The binder, an antibody Fv, covers a patch of bacterial ferrous iron transport protein A where short strands meet exposed loops. The surface mixes charged and amide side chains with small hydrophobic spots.

Target: MVLQEKILLKDTVDDLKVKLVKVDAGQMLKARLAAMGLLPGVEFRVINNNHPGPLVIDLKGARIALGRGMAGKIFVKTSDHLKI

Starting design: VH: EVQLQESGPSLVKPSQTLSLTCSVTGDEISWGGWSWIRKFPGNKLEYMGYIGILGKTGYHPSLKSRISITRDTSKNQYYLQLNSVTTEDTATYYCASDSKRVWGAGTTVTVSS VL: DIVLTQSPATLSVTPGDSVSLSCRASQSIGLRLHWYQQKSHESPRLLIKYGYFLNSGIPSRFSGSGSGTDFTLSINSVETEDFGMYFCQQSYKYIYTFGGGTKLEIK

In silico complex, binder last:
Amino acid sequence: MVLQEKILLKDTVDDLKVKLVKVDAGQMLKARLAAMGLLPGVEFRVINNNHPGPLVIDLKGARIALGRGMAGKIFVKTSDHLKI
Amino acid sequence: EVQLQESGPSLVKPSQTLSLTCSVTGDEISWGGWSWIRKFPGNKLEYMGYIGILGKTGYHPSLKSRISITRDTSKNQYYLQLNSVTTEDTATYYCASDSKRVWGAGTTVTVSS
Amino acid sequence: DIVLTQSPATLSVTPGDSVSLSCRASQSIGLRLHWYQQKSHESPRLLIKYGYFLNSGIPSRFSGSGSGTDFTLSINSVETEDFGMYFCQQSYKYIYTFGGGTKLEIK
Repeated sequence: MVLQEKILLKDTVDDLKVKLVKVDAGQMLKARLAAMGLLPGVEFRVINNNHPGPLVIDLKGARIALGRGMAGKIFVKTSDHLKI
Repeated sequence: EVQLQESGPSLVKPSQTLSLTCSVTGDEISWGGWSWIRKFPGNKLEYMGYIGILGKTGYHPSLKSRISITRDTSKNQYYLQLNSVTTEDTATYYCASDSKRVWGAGTTVTVSS
Repeated sequence: DIVLTQSPATLSVTPGDSVSLSCRASQSIGLRLHWYQQKSHESPRLLIKYGYFLNSGIPSRFSGSGSGTDFTLSINSVETEDFGMYFCQQSYKYIYTFGGGTKLEIK
């Protein structure tokens, strides 16, 4: 089993299931993300990051669009578990 | 579960425009990339292009002068138009979700007089 | 354009055999390589995404390996339902491209 590395949300790819690790930002941005349900430990799926435009995720059926700057402050790890 | 279904004519005459519709259920087309892909006789696949978030498109360079991909988010449908077709455009045409990599069933289009 | 070269073009095997299918890219594409299966009269089915991530619902006898330019799809103990066409596709650079395919057929 290979441990999965922590990466920035902006560096993920479409159709990847991830778990939020932390938000490295000021309290205002953290509060905005928390109000949308983006808290440490939450799982979600990346919908759009391979195409130009905002990063889109699917969080429990809800689609959330995030600016790329914001995505550069959110750390995730893949929750798709594979043996190599 | 996302499902895609192609519809349109099975026979198109040379020099006319090929128009196809992709109907999508189980997902909203507003939020990701949606593509058209064709399979020629002989099993060769060609990614024709996509329409993405905010309606942005990208097309295969060899098709750029005659292809158009559009969408209607209220119907959850997107469309292929390929102008000035020749017999070399005879293929099975698929629509697909780029994010989930799920394909429609395909529709065979013959270009013939 | 990124050219994907699949080999062999045809692979004839008996059920129970283990096989490997090759896909080679004309430039490094990292892990942005996907494998599809297409049986007669069916749409393509995603097997492996991003080099080696097994897609949901795909049997564990399928696996992917490689990175950069050389990629392999492996089938451990081929079953009768596995016969058909196999395609690789790159998602490194729009516009995406596909390999020419490998036909897996019964010996």

All structures and changes in binding here come from prediction, not measurement. Residues are numbered sequentially along each chain, and binder residues are marked VH or VL.

At the start, VH Y50, VH D98 and VL Y94 gather around target H51, in the loop from N50 to P54. VH W31 lies against target V56 and R63, while VL Y50 reaches target V13, D14 and N50.

## Mutant 1: VL Y50D

VL Y50D weakens the modelled interaction. The tyrosine rests on target V13 and hydrogen-bonds to N50 and the D14 backbone, whereas the aspartate mutant cannot be placed reliably. Losing the ring and adding negative charge near target D14 are both plausible costs. The tyrosine stays.

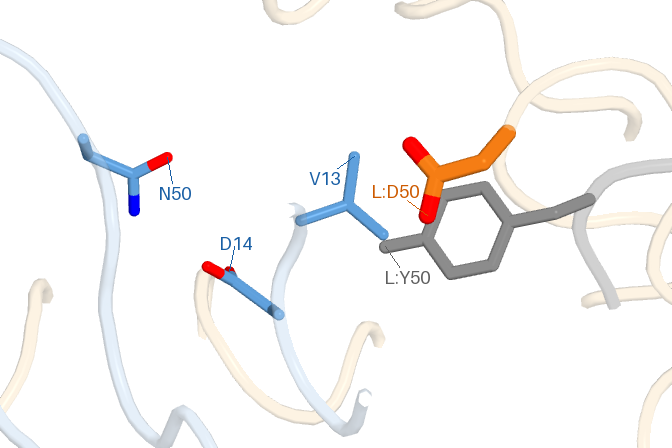
VL Y50D near target V13, D14 and N50, with the old side chain gray, the new one orange and target residues blue. In every panel, a dashed line is a polar contact in that particular model; only those that persist from model to model count as bonds in the text.

## Mutant 2: VL F53I

Computed binding goes up with VL F53I, which enters the working design. Both side chains lie against target D80, so the contacts leave the gain unexplained.

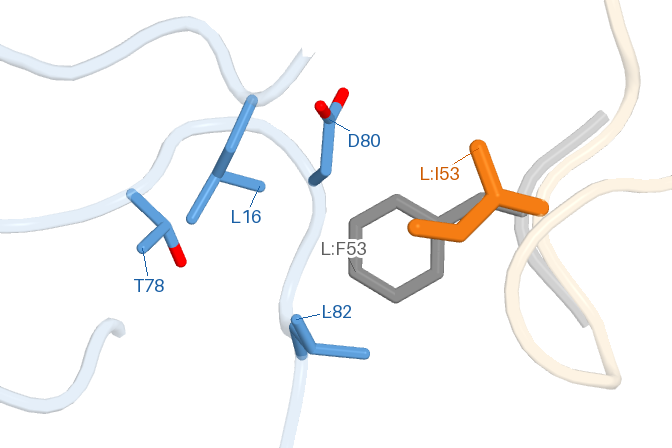
VL F53I beside target L16, T78, D80 and L82.

## Mutant 3: VH W31F, VL I53S

The calculation strongly disfavors VH W31F with VL I53S, and both are dropped. No dependable pose emerges. Phenylalanine offers less surface than tryptophan to target V56 and R63, and serine less than isoleucine to D80, so either could be responsible.

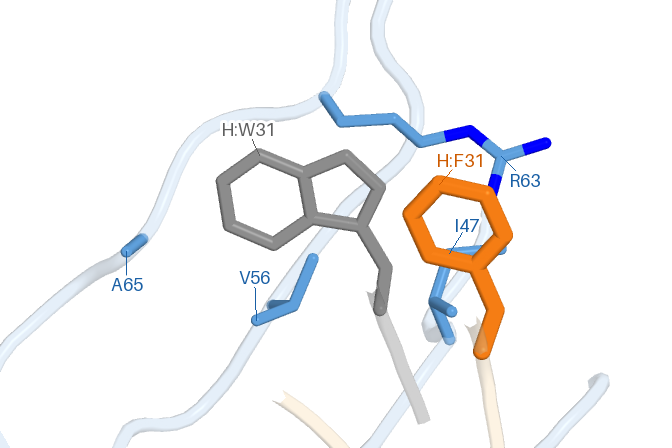
VH W31F near target I47, V56, R63 and A65.

## Mutant 4: VL Y96R

VL Y96R leaves computed binding about level. The tyrosine only grazes target N50 and H51, while arginine hydrogen-bonds to the N50 backbone. Despite this and extra packing elsewhere, the working design is unchanged.

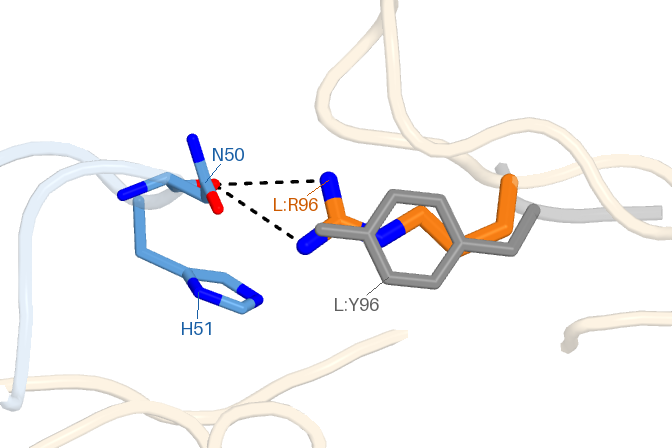
VL Y96R beside target N50 and H51.

## Mutant 5: VL Y50N, Y52L

With VL Y50N and Y52L, the modelled interaction gets much weaker, and neither is kept. The pair removes the rings that meet target V13 and L82, and the resulting pose is uncertain. Asparagine is neutral, so added charge cannot explain this loss; missing aromatic surface might.

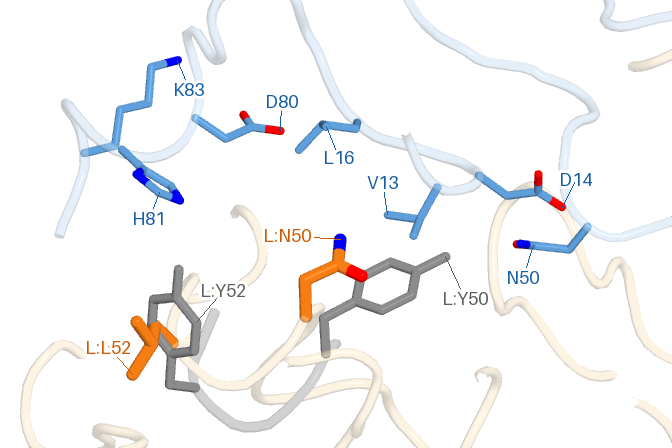
VL Y50N and Y52L near target V13, D14, N50 and D80.

## Mutant 6: VL I53Y, Y94G

VL I53Y and Y94G together are favored by the calculation and carry forward. In place of the contact with target D80, VL Y53 lies along H81 and L82 and hydrogen-bonds to their backbone, something isoleucine's side chain cannot do. This may outweigh what is lost: VL Y94's packing and hydrogen bond with target H51, and VL Y52's contact with L82.

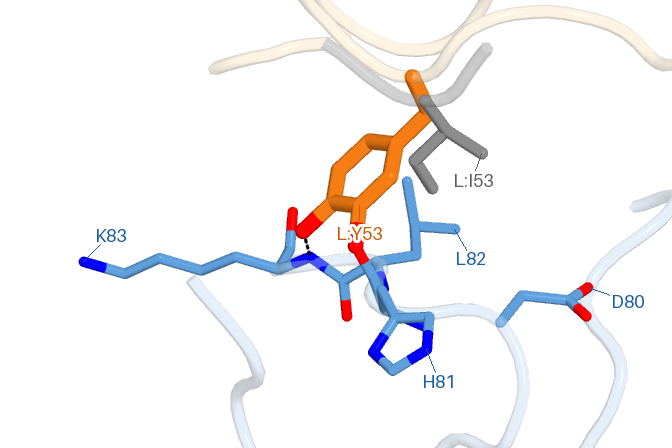
VL I53Y beside target D80, H81, L82 and K83.

## Mutant 7: VH L54F, S99N, VL Y96R

Combining VH L54F, VH S99N and VL Y96R strengthens the modelled interaction, and all three join the working design. Phenylalanine settles against target P54, which leucine hardly reaches. Asparagine keeps serine's hydrogen bond to the target I47 backbone and adds bonds to D14 and N48, as suits an amide that both donates and accepts. VL R96 trades packing on target H51 for a bond to the N50 backbone. Its earlier neutral showing hints that the VH edits matter, without proving it.

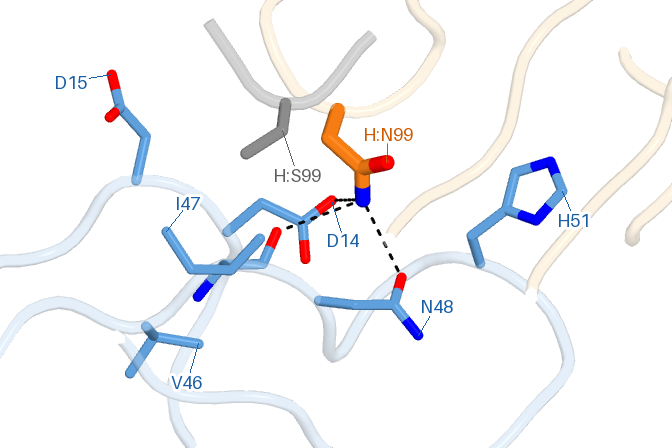
VH S99N among target D14, I47, N48 and H51.

## Mutant 8: VH G32L, I53V, K56I

VH G32L, I53V and K56I raise computed binding and are retained. Position 53 shifts from target N48 and P54 to V56. The new leucine brushes target I47 and N48, and the new isoleucine brushes P52 and P54, where neither predecessor makes lasting contact. Hydrogen bonds also form from the VH W31 backbone to target N48 and from VH Y47 to H51, though VH N99 loses its bond to I47. The gain may reflect an overall change in fit.

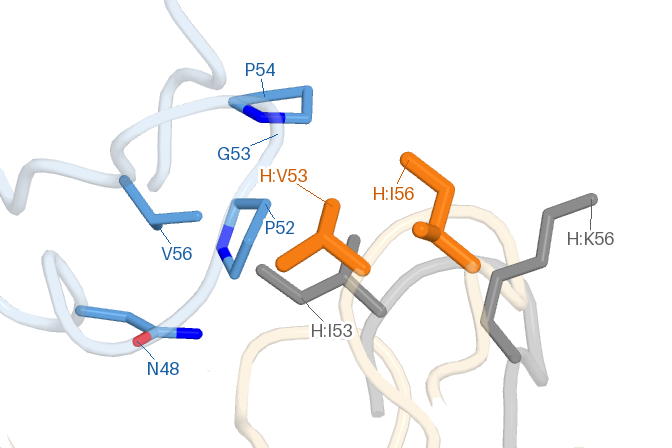
VH I53V and K56I near target N48, P52, P54 and V56.

## Mutant 9: VH Y50F, N99Q, VL Y50H

Computed binding goes down for VH Y50F, VH N99Q and VL Y50H, so they are set aside. Phenylalanine keeps target H51 and adds P52; histidine keeps V13 and bonds to the D14 backbone. The longer glutamine still bonds to target N48 but exchanges D14 for N50. That exchange could matter, as could the lost bond from VH Y47 to target H51, but no single cause stands out.

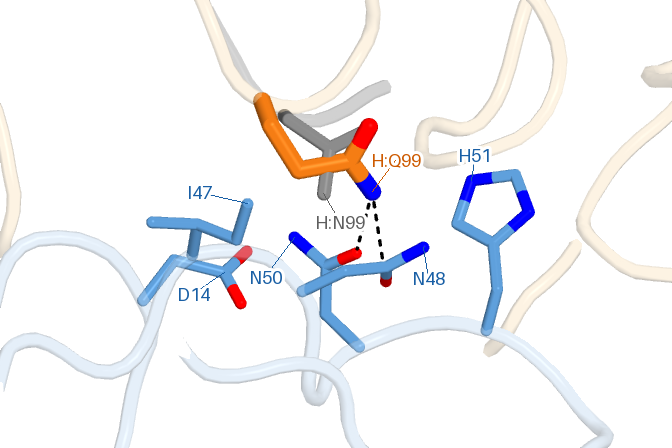
VH N99Q among target D14, N48, N50 and H51.

## Mutant 10: VL G30I

The calculation is essentially indifferent to VL G30I, and it is not adopted. Isoleucine reaches target I84, where glycine has no stable contact. This is the target's last residue, and packing against a possibly mobile tail may be worth little.

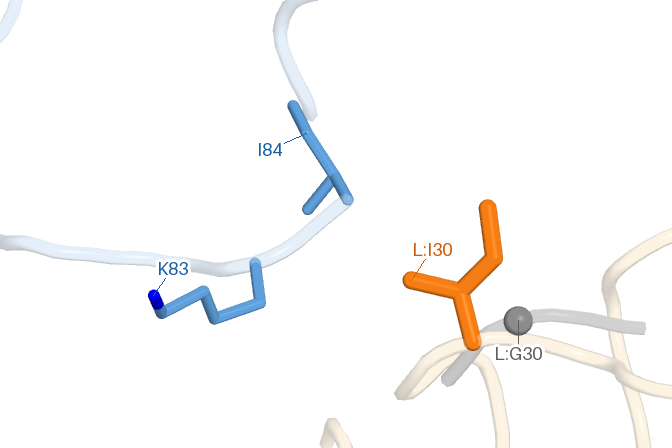
VL G30I beside target K83 and I84.

## Mutant 11: VH L32G, F54G, R101L

VH L32G, F54G and R101L make little difference to the modelled interaction, and the working design stands. Position 54 loses target P54 and A65, position 101 loses a faint contact with N50, and position 32 still grazes N48. Some hydrogen bonds elsewhere disappear, but VH V53 now covers target N48 and P54, perhaps compensating.

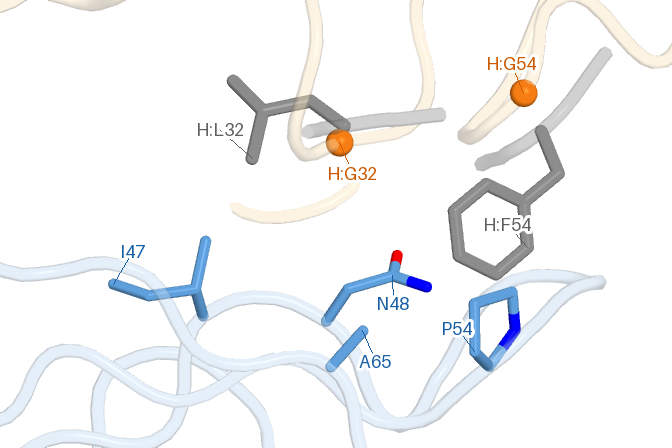
VH L32G and F54G near target I47, N48, P54 and A65.

## Mutant 12: VH D98P, N99W, K100S

Computed binding falls sharply with VH D98P, N99W and K100S, which are discarded. The original residues hydrogen-bond to target N50, H51, D14 and N48 and form a salt bridge with D15; the mutant yields no trustworthy pose. Proline lacks a backbone NH, tryptophan is bulky and serine is uncharged, so each could disrupt this polar network.

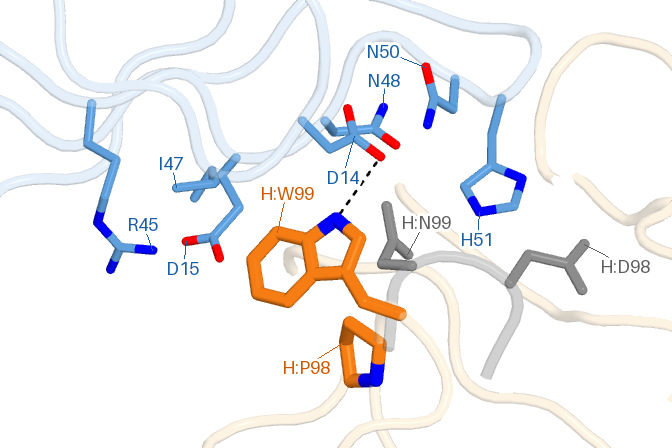
VH D98P and N99W near target D14, N48, N50 and H51.

## Mutant 13: VH R101Y

The modelled interaction gets stronger with VH R101Y, and the working design takes it on. Arginine scarcely meets target N50, but tyrosine hydrogen-bonds to it, perhaps because the rigid ring holds its hydroxyl in place. VH Y50 and V53 also gain packing on target P52 and P54, while VH Y47 and VL R96 each lose a hydrogen bond.

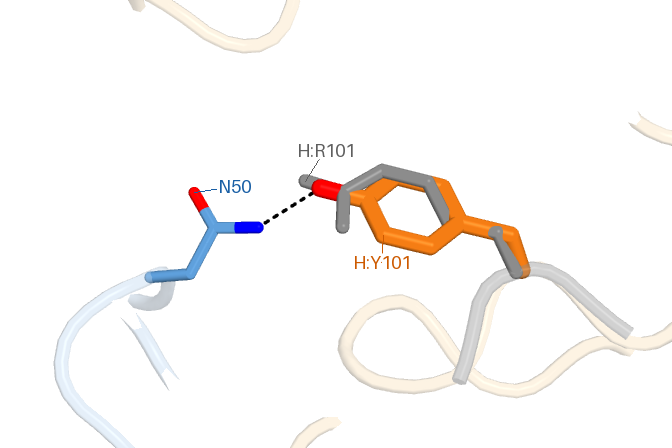
VH R101Y beside target N50.

## Mutant 14: VH D27S, Y101H, VL R96S

VH D27S, VH Y101H and VL R96S are disfavored as a set and left behind. All three shorter side chains lose steady contact, removing VH D27's salt bridge with target R63 and the other two residues' hydrogen bonds to N50. New bonds from VL R32 to the target backbone apparently fail to compensate.

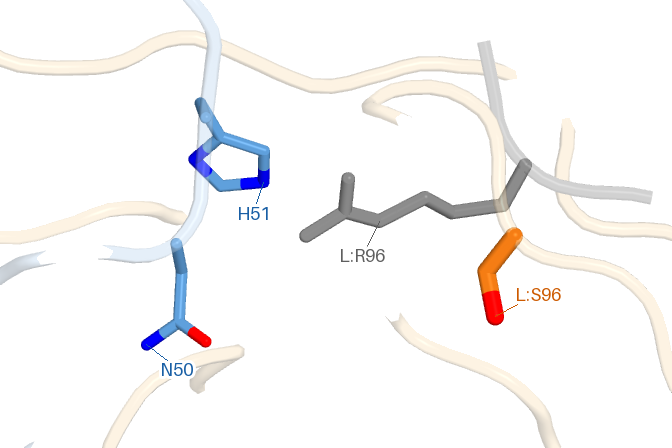
VL R96S near target N50 and H51.

## Mutant 15: VH I51L, F54L, VL S91K

VH I51L, VH F54L and VL S91K lower computed binding greatly, and none is kept. Position 51 loses a slight contact with target H51, while position 54 still meets P54. Where serine only skims target N50, lysine bonds to it and pairs with D14. However, VH K100 loses target D15 and VH Y101 loses N50, so the lysine may be displacing better interactions.

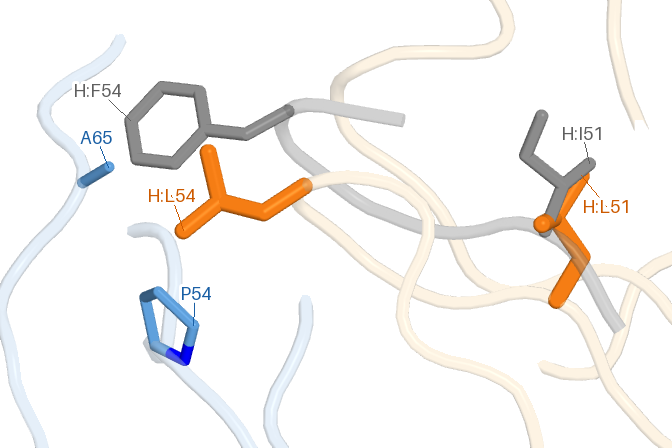
VH I51L and F54L near target P54 and A65.

## What the target wants

The best design is mutant 13, predicted to bind far more strongly than the start, with a confidently modelled interface. It carries VH G32L, I53V, L54F, K56I, S99N and R101Y, plus VL F53Y, Y94G and Y96R.

Its sequence: VH: EVQLQESGPSLVKPSQTLSLTCSVTGDEISWLGWSWIRKFPGNKLEYMGYIGVFGITGYHPSLKSRISITRDTSKNQYYLQLNSVTTEDTATYYCASDNKYVWGAGTTVTVSS VL: DIVLTQSPATLSVTPGDSVSLSCRASQSIGLRLHWYQQKSHESPRLLIKYGYYLNSGIPSRFSGSGSGTDFTLSINSVETEDFGMYFCQQSYKGIRTFGGGTKLEIK

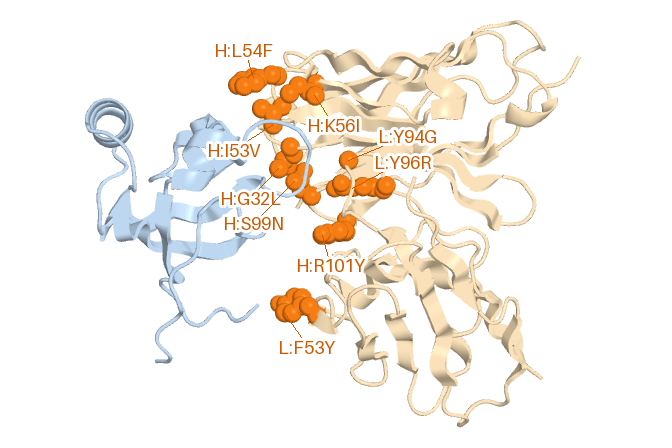
The final complex, with the target pale blue, the binder pale orange and side chains that differ from the start as orange spheres.

The predictions favor hydrogen-bonding partners around target N48, N50 and H51: aspartate at VH 98, asparagine at VH 99 and tyrosine at VH 101, supported by VL R32 and R96. Complementary charges flank them, with VH D27 facing target R63 and VH K100 facing D15.

Hydrophobic surface completes the fit: VH W31 on target V56 and R63, VH Y50 on H51 and P52, VH V53 and F54 on P54, and VL Y50 on V13. The ring at VH 54 appears dispensable in at least one combination. VL 53 benefits from isoleucine and accepts tyrosine, though it is not among the firm final contacts.

The calculations argue against aspartate at VL 50. With less certainty, since those edits come in groups, they also discourage shrinking VH W31 or VL Y50, rebuilding VH 98–100, and placing lysine at VL 91. Extra contact with the target's very end brings no predicted benefit.